# A minibinder for prefoldin subunit 5

The target is prefoldin subunit 5 from Saccharomycetales.

Target sequence: MSQQKIDLTKLNLEQLNTVKQQFSQELQHFQQSLQALLVAKNKFLECIDDIKTISAKENENQSIMMPASSSLYIPAVIKDNQMFMVDVGTGYFVDKSAQDAIIFYQKKVDKLEKESLVIQNIIKEKGISASAIDQQIRQAAVKQHEDSKRNPQSAGAA

Starting binder: MENILERYERLLRKFQRGELTPEEKEEFVDAALRLYRAGMQFIDPRTGRPVTEEELEEILREAFAQ

The predicted pose of the binder on its target:
């Protein structure tokens, strides 16, 4: 971040709006990053729930049908409801027991939670700064309005 | 809370009635992939061989197009 401290009280309304726009874009990127982390976390939580569902004893030898057309179905069966293919990255899958797969995904969730907290704190700090920028914009808008009453020629140029 | 097997069955019944929305078609592909990764083996009667992960998605999307 090339963020030099700028005295907001020295900026005119147009300059303040420019700073606000740049700040809003930066804040939006952090908010988007947080949302992406939450989406990823929820997908890993789904993986954990799937393992718990499938590994239950009542689902041993569970079978389903997959449609291939309106009239053709492909049968499928769970051969071993205690072993799971886990994506360890870049599309490589490793077989793991139900418990080891859950531990693997829980570690992913824990890492994402830690990363989310860091970004949440950044967003919180920037919210305080956004209030300061908005306050200065309101003050600058009042001053510009007062100046246009005393000097109508400048108001007509707008 | 709907588990993955219940979700799959619900979407299969909607497919059979011709009632899947585009969003539900994507949901159905996701559910099938999750079951494949949980160890389900799909045997394509046309080839006699287990379906690969890539083929599973392709087959299901072909079924939606009919």
């Amino acid at each position: 971040m090339s963020q030099q401290k700028i005295d907001l009280t020295k900026l005119n309304l147009e300059q303040l709006n420019t700073v606000k726009q740049q700040f809003s874009q930066e804040l939006q990127h952090f908010q988007q990053s947080l949302q992406a982390l939450l989406v990823a976390k929820n997908k890993f939580l789904e993986c954990i729930d799937d393992i718990k569902t499938i590994s239950a004893k009542e689902n041993e030898n569970q079978s389903i049908m997959m449609p291939a057309s309106s009239s053709l179905y492909i049968p499928a069966v769970i051969k071993d409801n205690q072993m799971f293919m886990v994506d360890v990255g870049t599309g490589y899958f490793v077989d793991k027991s139900a418990q080891d797969a859950i531990i693997f995904y829980q570690k992913k969730v824990d890492k994402l939670e830690k990363e989310s907290l860091v970004i949440q704190n950044i967003i919180k700090e920037k919210g305080i700064s956004a209030s300061a920028i908005d306050q200065q914009i309101r003050q600058a808008a009042v001053k510009q309005h007062e100046d246009s009453k005393r000097n109508p020629q400048s108001a007509g140029a707008a | 809370m709907e588990n993955i097997l219940e979700r799959y069955e619900r979407l299969l019944r909607k497919f059979q009635r011709g009632e899947l929305t585009p969003e539900e078609k994507e949901e159905f592909v996701d559910a099938a992939l999750r079951l494949y990764r949980a160890g389900m083996q799909f045997i394509d009667p046309r080839t006699g061989r287990p379906v690969t992960e890539e083929e599973l998605e392709e087959i299901l999307r072909e079924a939606f197009a009919q």

All structures and outcomes here are computed predictions, judged at the binding interface, rather than measurements.

## The binder's first helix and strand

The first mutant, F15P, scores far below the starting design. F15 sits in the binder's first helix and rests against target P67; with proline there, the binder can no longer be placed reliably. Proline removes the aromatic ring and a backbone NH that the helix needs, and either loss could matter.

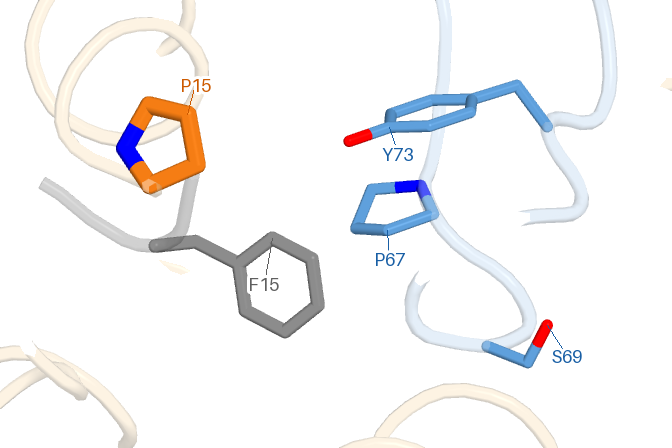
F15P beside target P67, S69 and Y73, with the old side chain gray, the new one orange and target residues blue. These views use one predicted model apiece and draw its polar contacts as dashes; the text follows the consensus of the predictions, so the two can differ.

With Q41T + P45A, predicted affinity falls sharply. Q41, in the binder's strand, forms a backbone hydrogen bond with target V77 and lies against target K79, while P45 in the following loop touches target I74. The threonine only grazes the target, the alanine finds no lasting contact, and the binder shifts. Disrupted strand pairing is a plausible cause, though the two mutations cannot be separated.

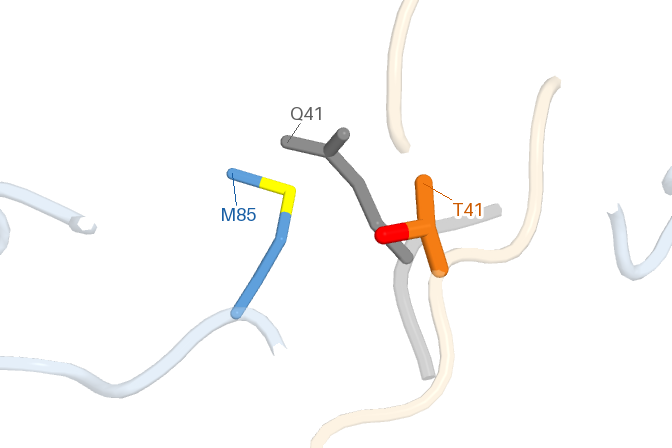
Q41T shown with target M85.

F15I makes the modelled interaction weaker. Isoleucine meets target L72 instead of P67, and the binder moves, with its Y8 losing target I64. A branched aliphatic side chain seems a poor substitute for a flat ring against proline.

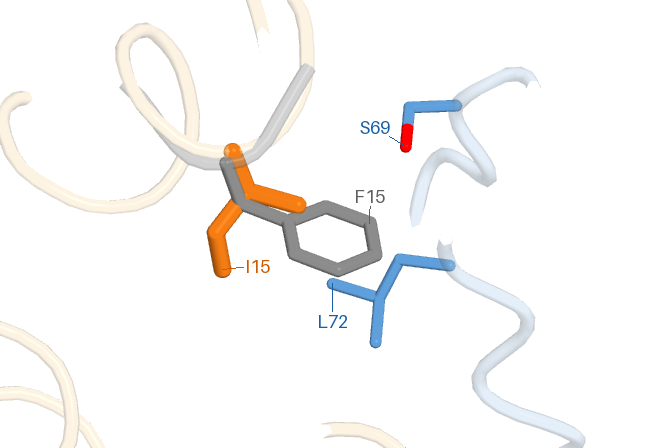
F15I near target S69 and L72.

Q41E scores above the starting design and becomes the current lead. Glutamate keeps the backbone bond to target V77 and the contact with target K79, and adds a salt bridge to that lysine. A complementary charge on a nearly unchanged shape probably explains the gain, which comes despite a lost backbone bond between binder R37 and target M85.

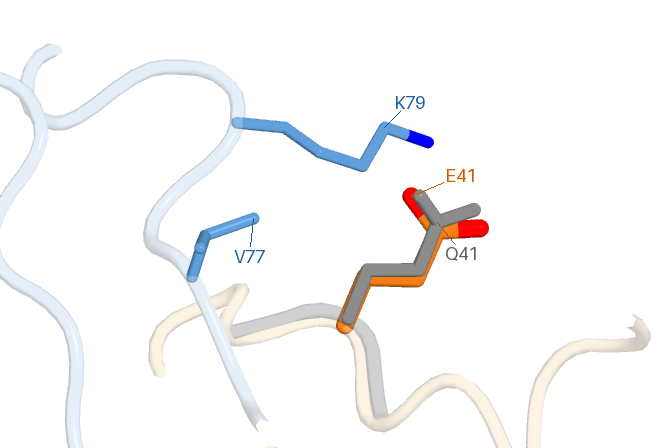
Q41E with target V77 and K79.

## The third helix and the loop before the strand

For I59M, in the binder's third helix, predicted affinity is lower than for the current lead. Methionine reaches the same target residues as isoleucine: M66, A68 and I74. Binder Q16 loses its hydrogen bond to target Y73, but other contacts appear, so the contacts offer no clear explanation.

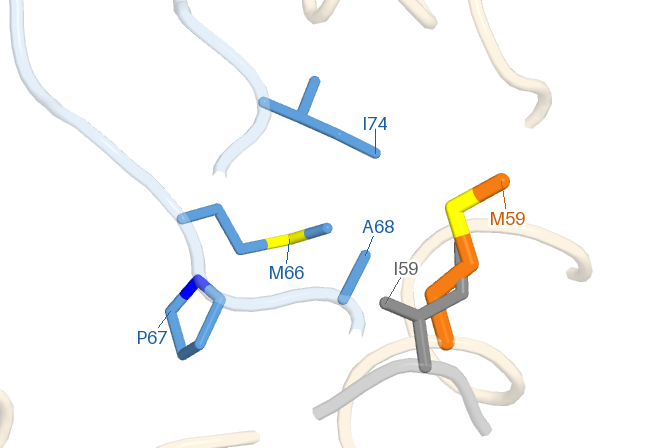
I59M among target M66, P67, A68 and I74.

The predicted effect of I4T + G39L is strongly negative. I4, in the first helix, lies against target D50 and T53, and G39, in the loop before the strand, brushes target V77 and K79. The mutant has no dependable docking position. Threonine offers less nonpolar surface and leucine may crowd the loop, but neither is tested alone.

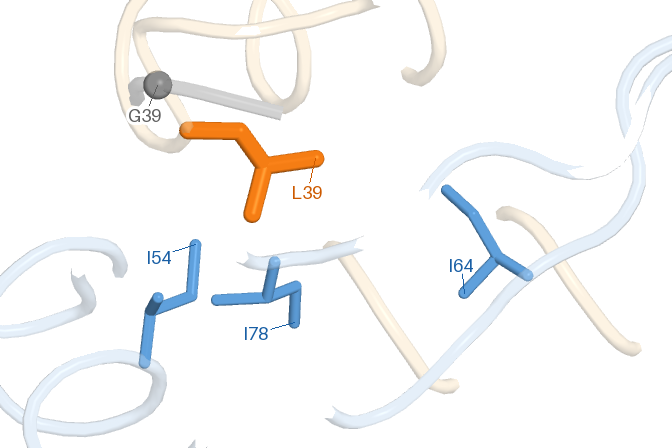
G39L with target I54, I64 and I78.

A63P weakens the modelled interaction greatly. The small alanine in the third helix fits against target P67 and A68, whereas proline holds no consistent contact. The binder shifts, and its Y8 loses its packing against target M65. Proline probably distorts the helix where it approaches the target.

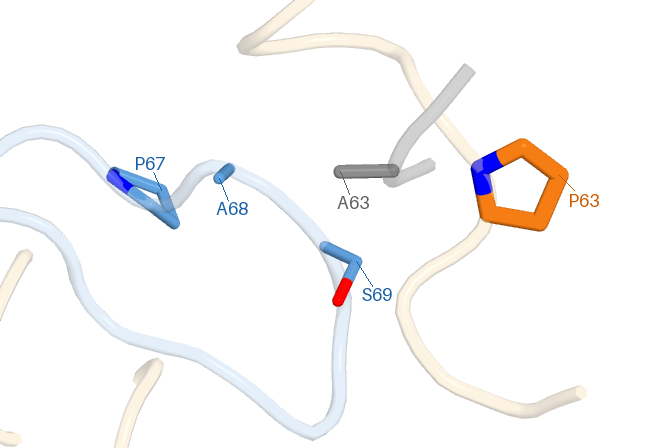
A63P beside target P67, A68 and S69.

Predicted affinity also drops steeply with L60S. In the same helix, L60 helps cover target P67, and with serine the prediction settles on no convincing complex. A short, polar side chain likely leaves a gap in this hydrophobic cluster and may loosen the binder's own core.

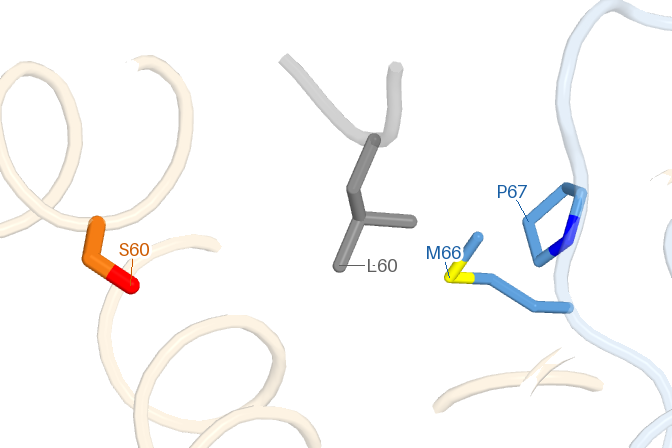
L60S near target M66 and P67.

## The second helix and the patch around target M66 and P67

R34F + A38G raises predicted affinity, and the pair joins Q41E in the current lead. In the second helix, R34 forms salt bridges with target E46 and D50; phenylalanine instead lies along the target helix against C47, D50, I51 and I54. Binder R7 takes over the salt bridges, so the design appears to gain hydrophobic contact while keeping its charge pairing.

At position 38, alanine skims target I54 and F84, and glycine also comes lightly up to target D80, N81 and M83. Losing the methyl may allow a closer approach, but the benefit cannot be assigned to either mutation alone.

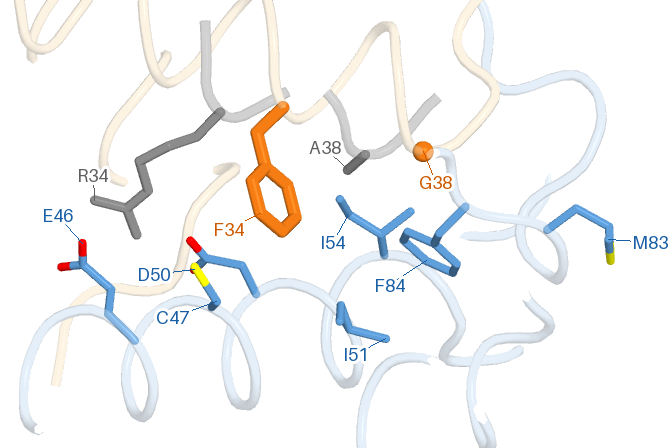
R34F + A38G with target E46, C47, D50, I51, I54, M83 and F84.

L56V scores about level with the current lead and is not kept. Both side chains touch target M66 from the third helix, suggesting that a smaller hydrophobic residue is enough here.

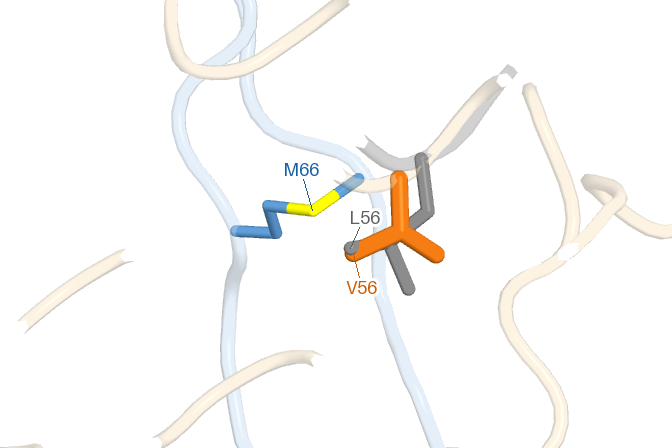
L56V against target M66.

With F15D, predicted affinity is much lower. Aspartate still touches target P67 and forms a hydrogen bond to target Y73, but binder Q16 loses its own bond to that tyrosine and binder L12 leaves P67. The new polar contact probably cannot repay the cost of replacing a ring with a charge on a nonpolar patch.

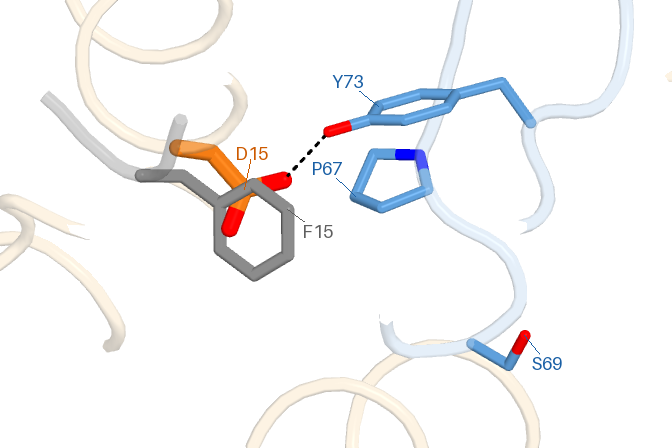
F15D with target P67, S69 and Y73.

F15M likewise scores far below the current lead. Methionine keeps the contact with target P67, yet binder F42 loses target I64 and binder R46 loses target L72. Together with the proline, isoleucine and aspartate mutants, this suggests that the position needs phenylalanine's shape, and that hydrophobicity alone is insufficient.

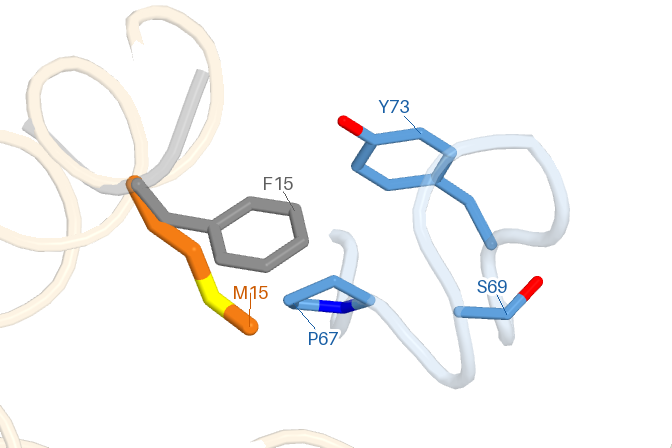
F15M beside target P67, S69 and Y73.

## The loop and strand beside target K79

G39D has a large negative predicted effect. In the current lead, G39 makes a backbone hydrogen bond with target K79; the aspartate mutant cannot be positioned with any certainty. The loop may need glycine's small size or its backbone freedom, which would also fit the earlier mutant containing G39L.

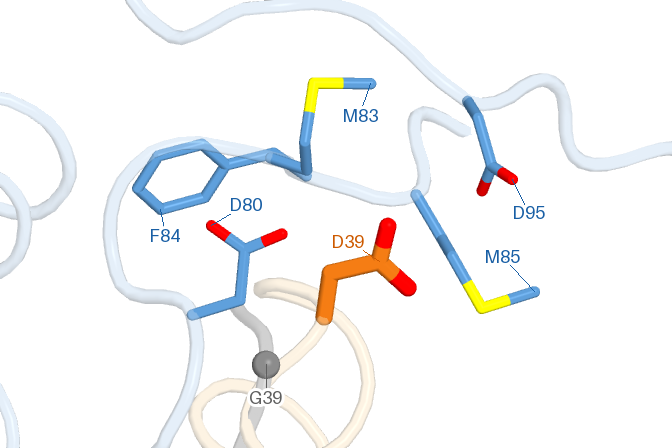
G39D with target D80, M83, F84, M85 and D95.

Predicted affinity falls with E41L. Leucine preserves the backbone bond to target V77 and still lies against target K79, but the salt bridge is gone. With no other contact changing, this supports the inference from Q41E that the charge itself helps.

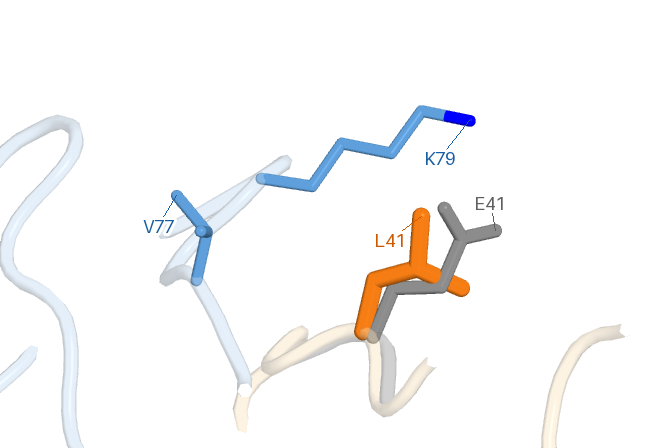
E41L beside target V77 and K79.

Under G39V + E41Y, the modelled interaction gets much weaker, and no reliable binding arrangement emerges. The mutations replace both the glycine that bonds to the backbone of target K79 and the glutamate that pairs with its charge. Their shares are unknown, although every mutant lacking G39 has now lost a well-defined pose.

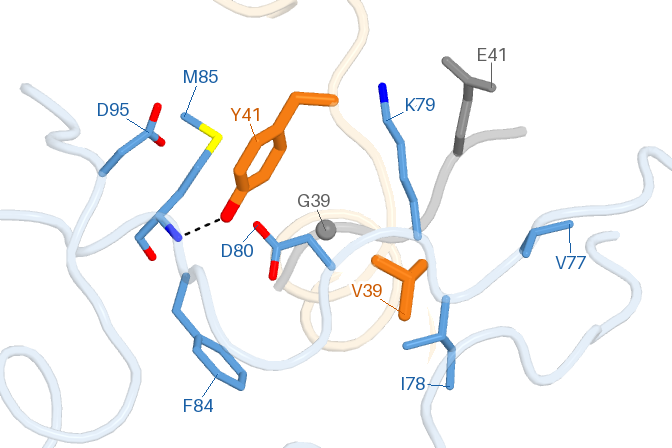
G39V + E41Y around target V77, I78, K79, D80, F84 and M85.

## Around target I54 and I64

L35V scores well below the current lead, by a wide margin. Leucine in the second helix reaches target I54, whereas valine touches target I64 instead. Binder R7 also loses its salt bridge to target E46, and binder M40 loses target V77. Valine is shorter and less suited to helices, which may unsettle the surrounding fit.

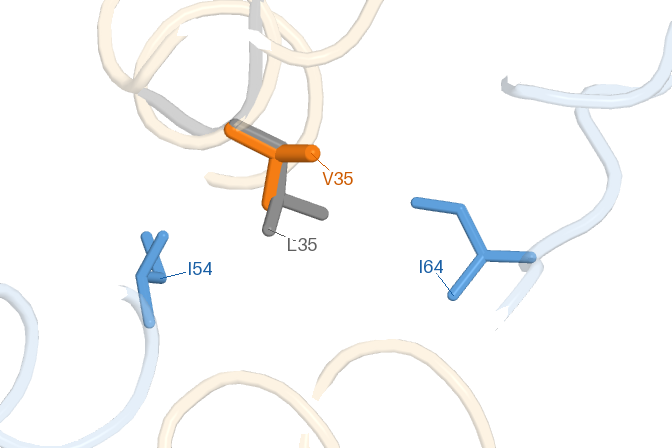
L35V with target I54 and I64.

Y8L brings a steep fall in predicted affinity. From the first helix, tyrosine lies against target I64 and M65 and hydrogen-bonds to the backbone of M65. Leucine gives up all of this and touches target M66 instead. The site seems to want both the ring's reach and a polar tip for the target's strand.

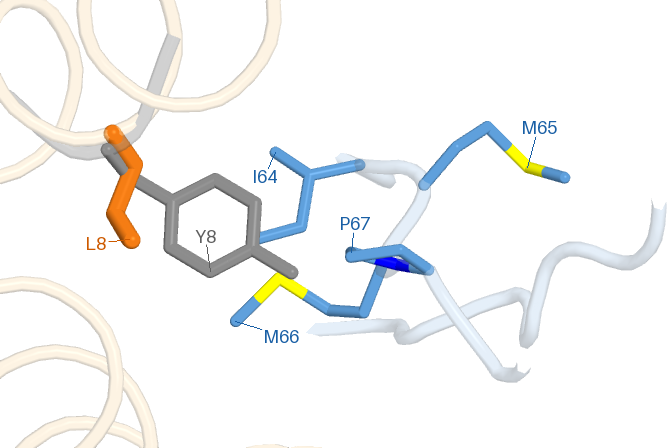
Y8L beside target I64, M65, M66 and P67.

M40L leaves predicted affinity essentially unchanged, so methionine stays. At this strand position, leucine retains target I64, A76 and V77 but not I78, while binder L35 gains contact with I64. The hydrophobic pocket appears to accept either side chain.

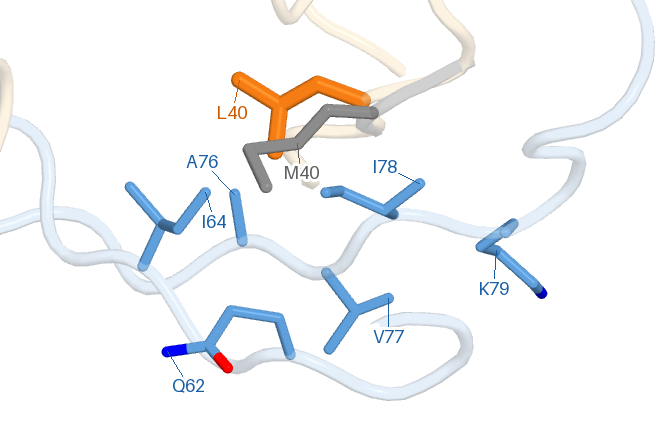
M40L among target Q62, I64, A76, V77, I78 and K79.

With L5F the modelled interaction gets stronger, and this mutant becomes the current lead. Near the start of the first helix, leucine touches target T53, N59 and Q62. Phenylalanine keeps these and restores the contact with target I54 that leucine had in the starting design, while binder M40 gains target S63. The larger ring probably fills the space at the end of the target helix more completely.

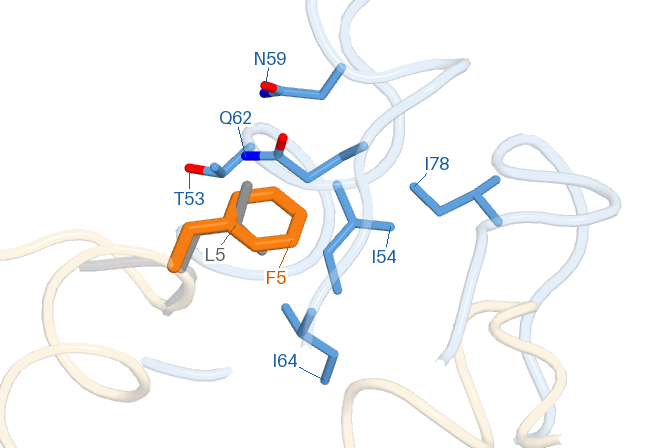
L5F with target T53, I54, N59, Q62, I64 and I78.

## What the target asks of a binder

The best design overall carries L5F + R34F + A38G + Q41E. It scores far above the starting design, and its interface is predicted with confidence.

Final binder: MENIFERYERLLRKFQRGELTPEEKEEFVDAALFLYRGGMEFIDPRTGRPVTEEELEEILREAFAQ

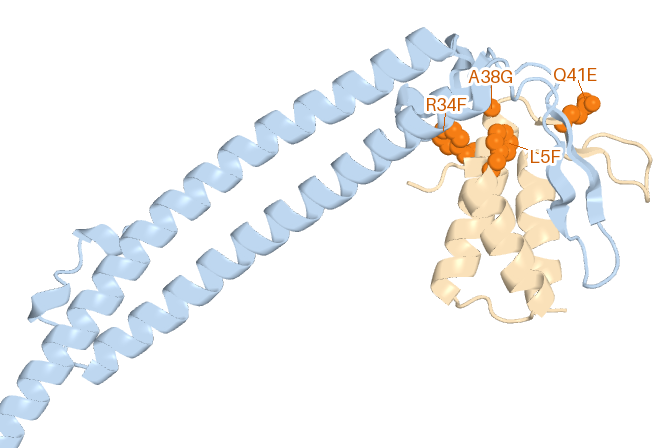
The whole final complex, with the target pale blue, the binder pale orange and side chains that differ from the start as orange spheres.

The predictions favor a binder strand that pairs with the target backbone at P75 and V77, entered through glycine at binder position 39 and carrying glutamate at 41 to meet target K79. Along the target helix, they favor phenylalanine at binder position 5 and leucine at 35 against target I54. Phenylalanine at 34 is favored together with glycine at 38, with binder R7 answering target E46 and D50.

On the target stretch from I64 to A68, the preferred binder residues are Y8, with its hydrogen bond to the target backbone, F15 against P67, and the nonpolar I59, L60 and A63. Binder positions 40 and 56 each tolerate the similar hydrophobic residue tried there.

The predictions argue against prolines in the contacting helices, polar or charged replacements around target P67, any side chain at binder position 39, and exchanging the aromatic rings at binder positions 8 and 15 for aliphatic groups.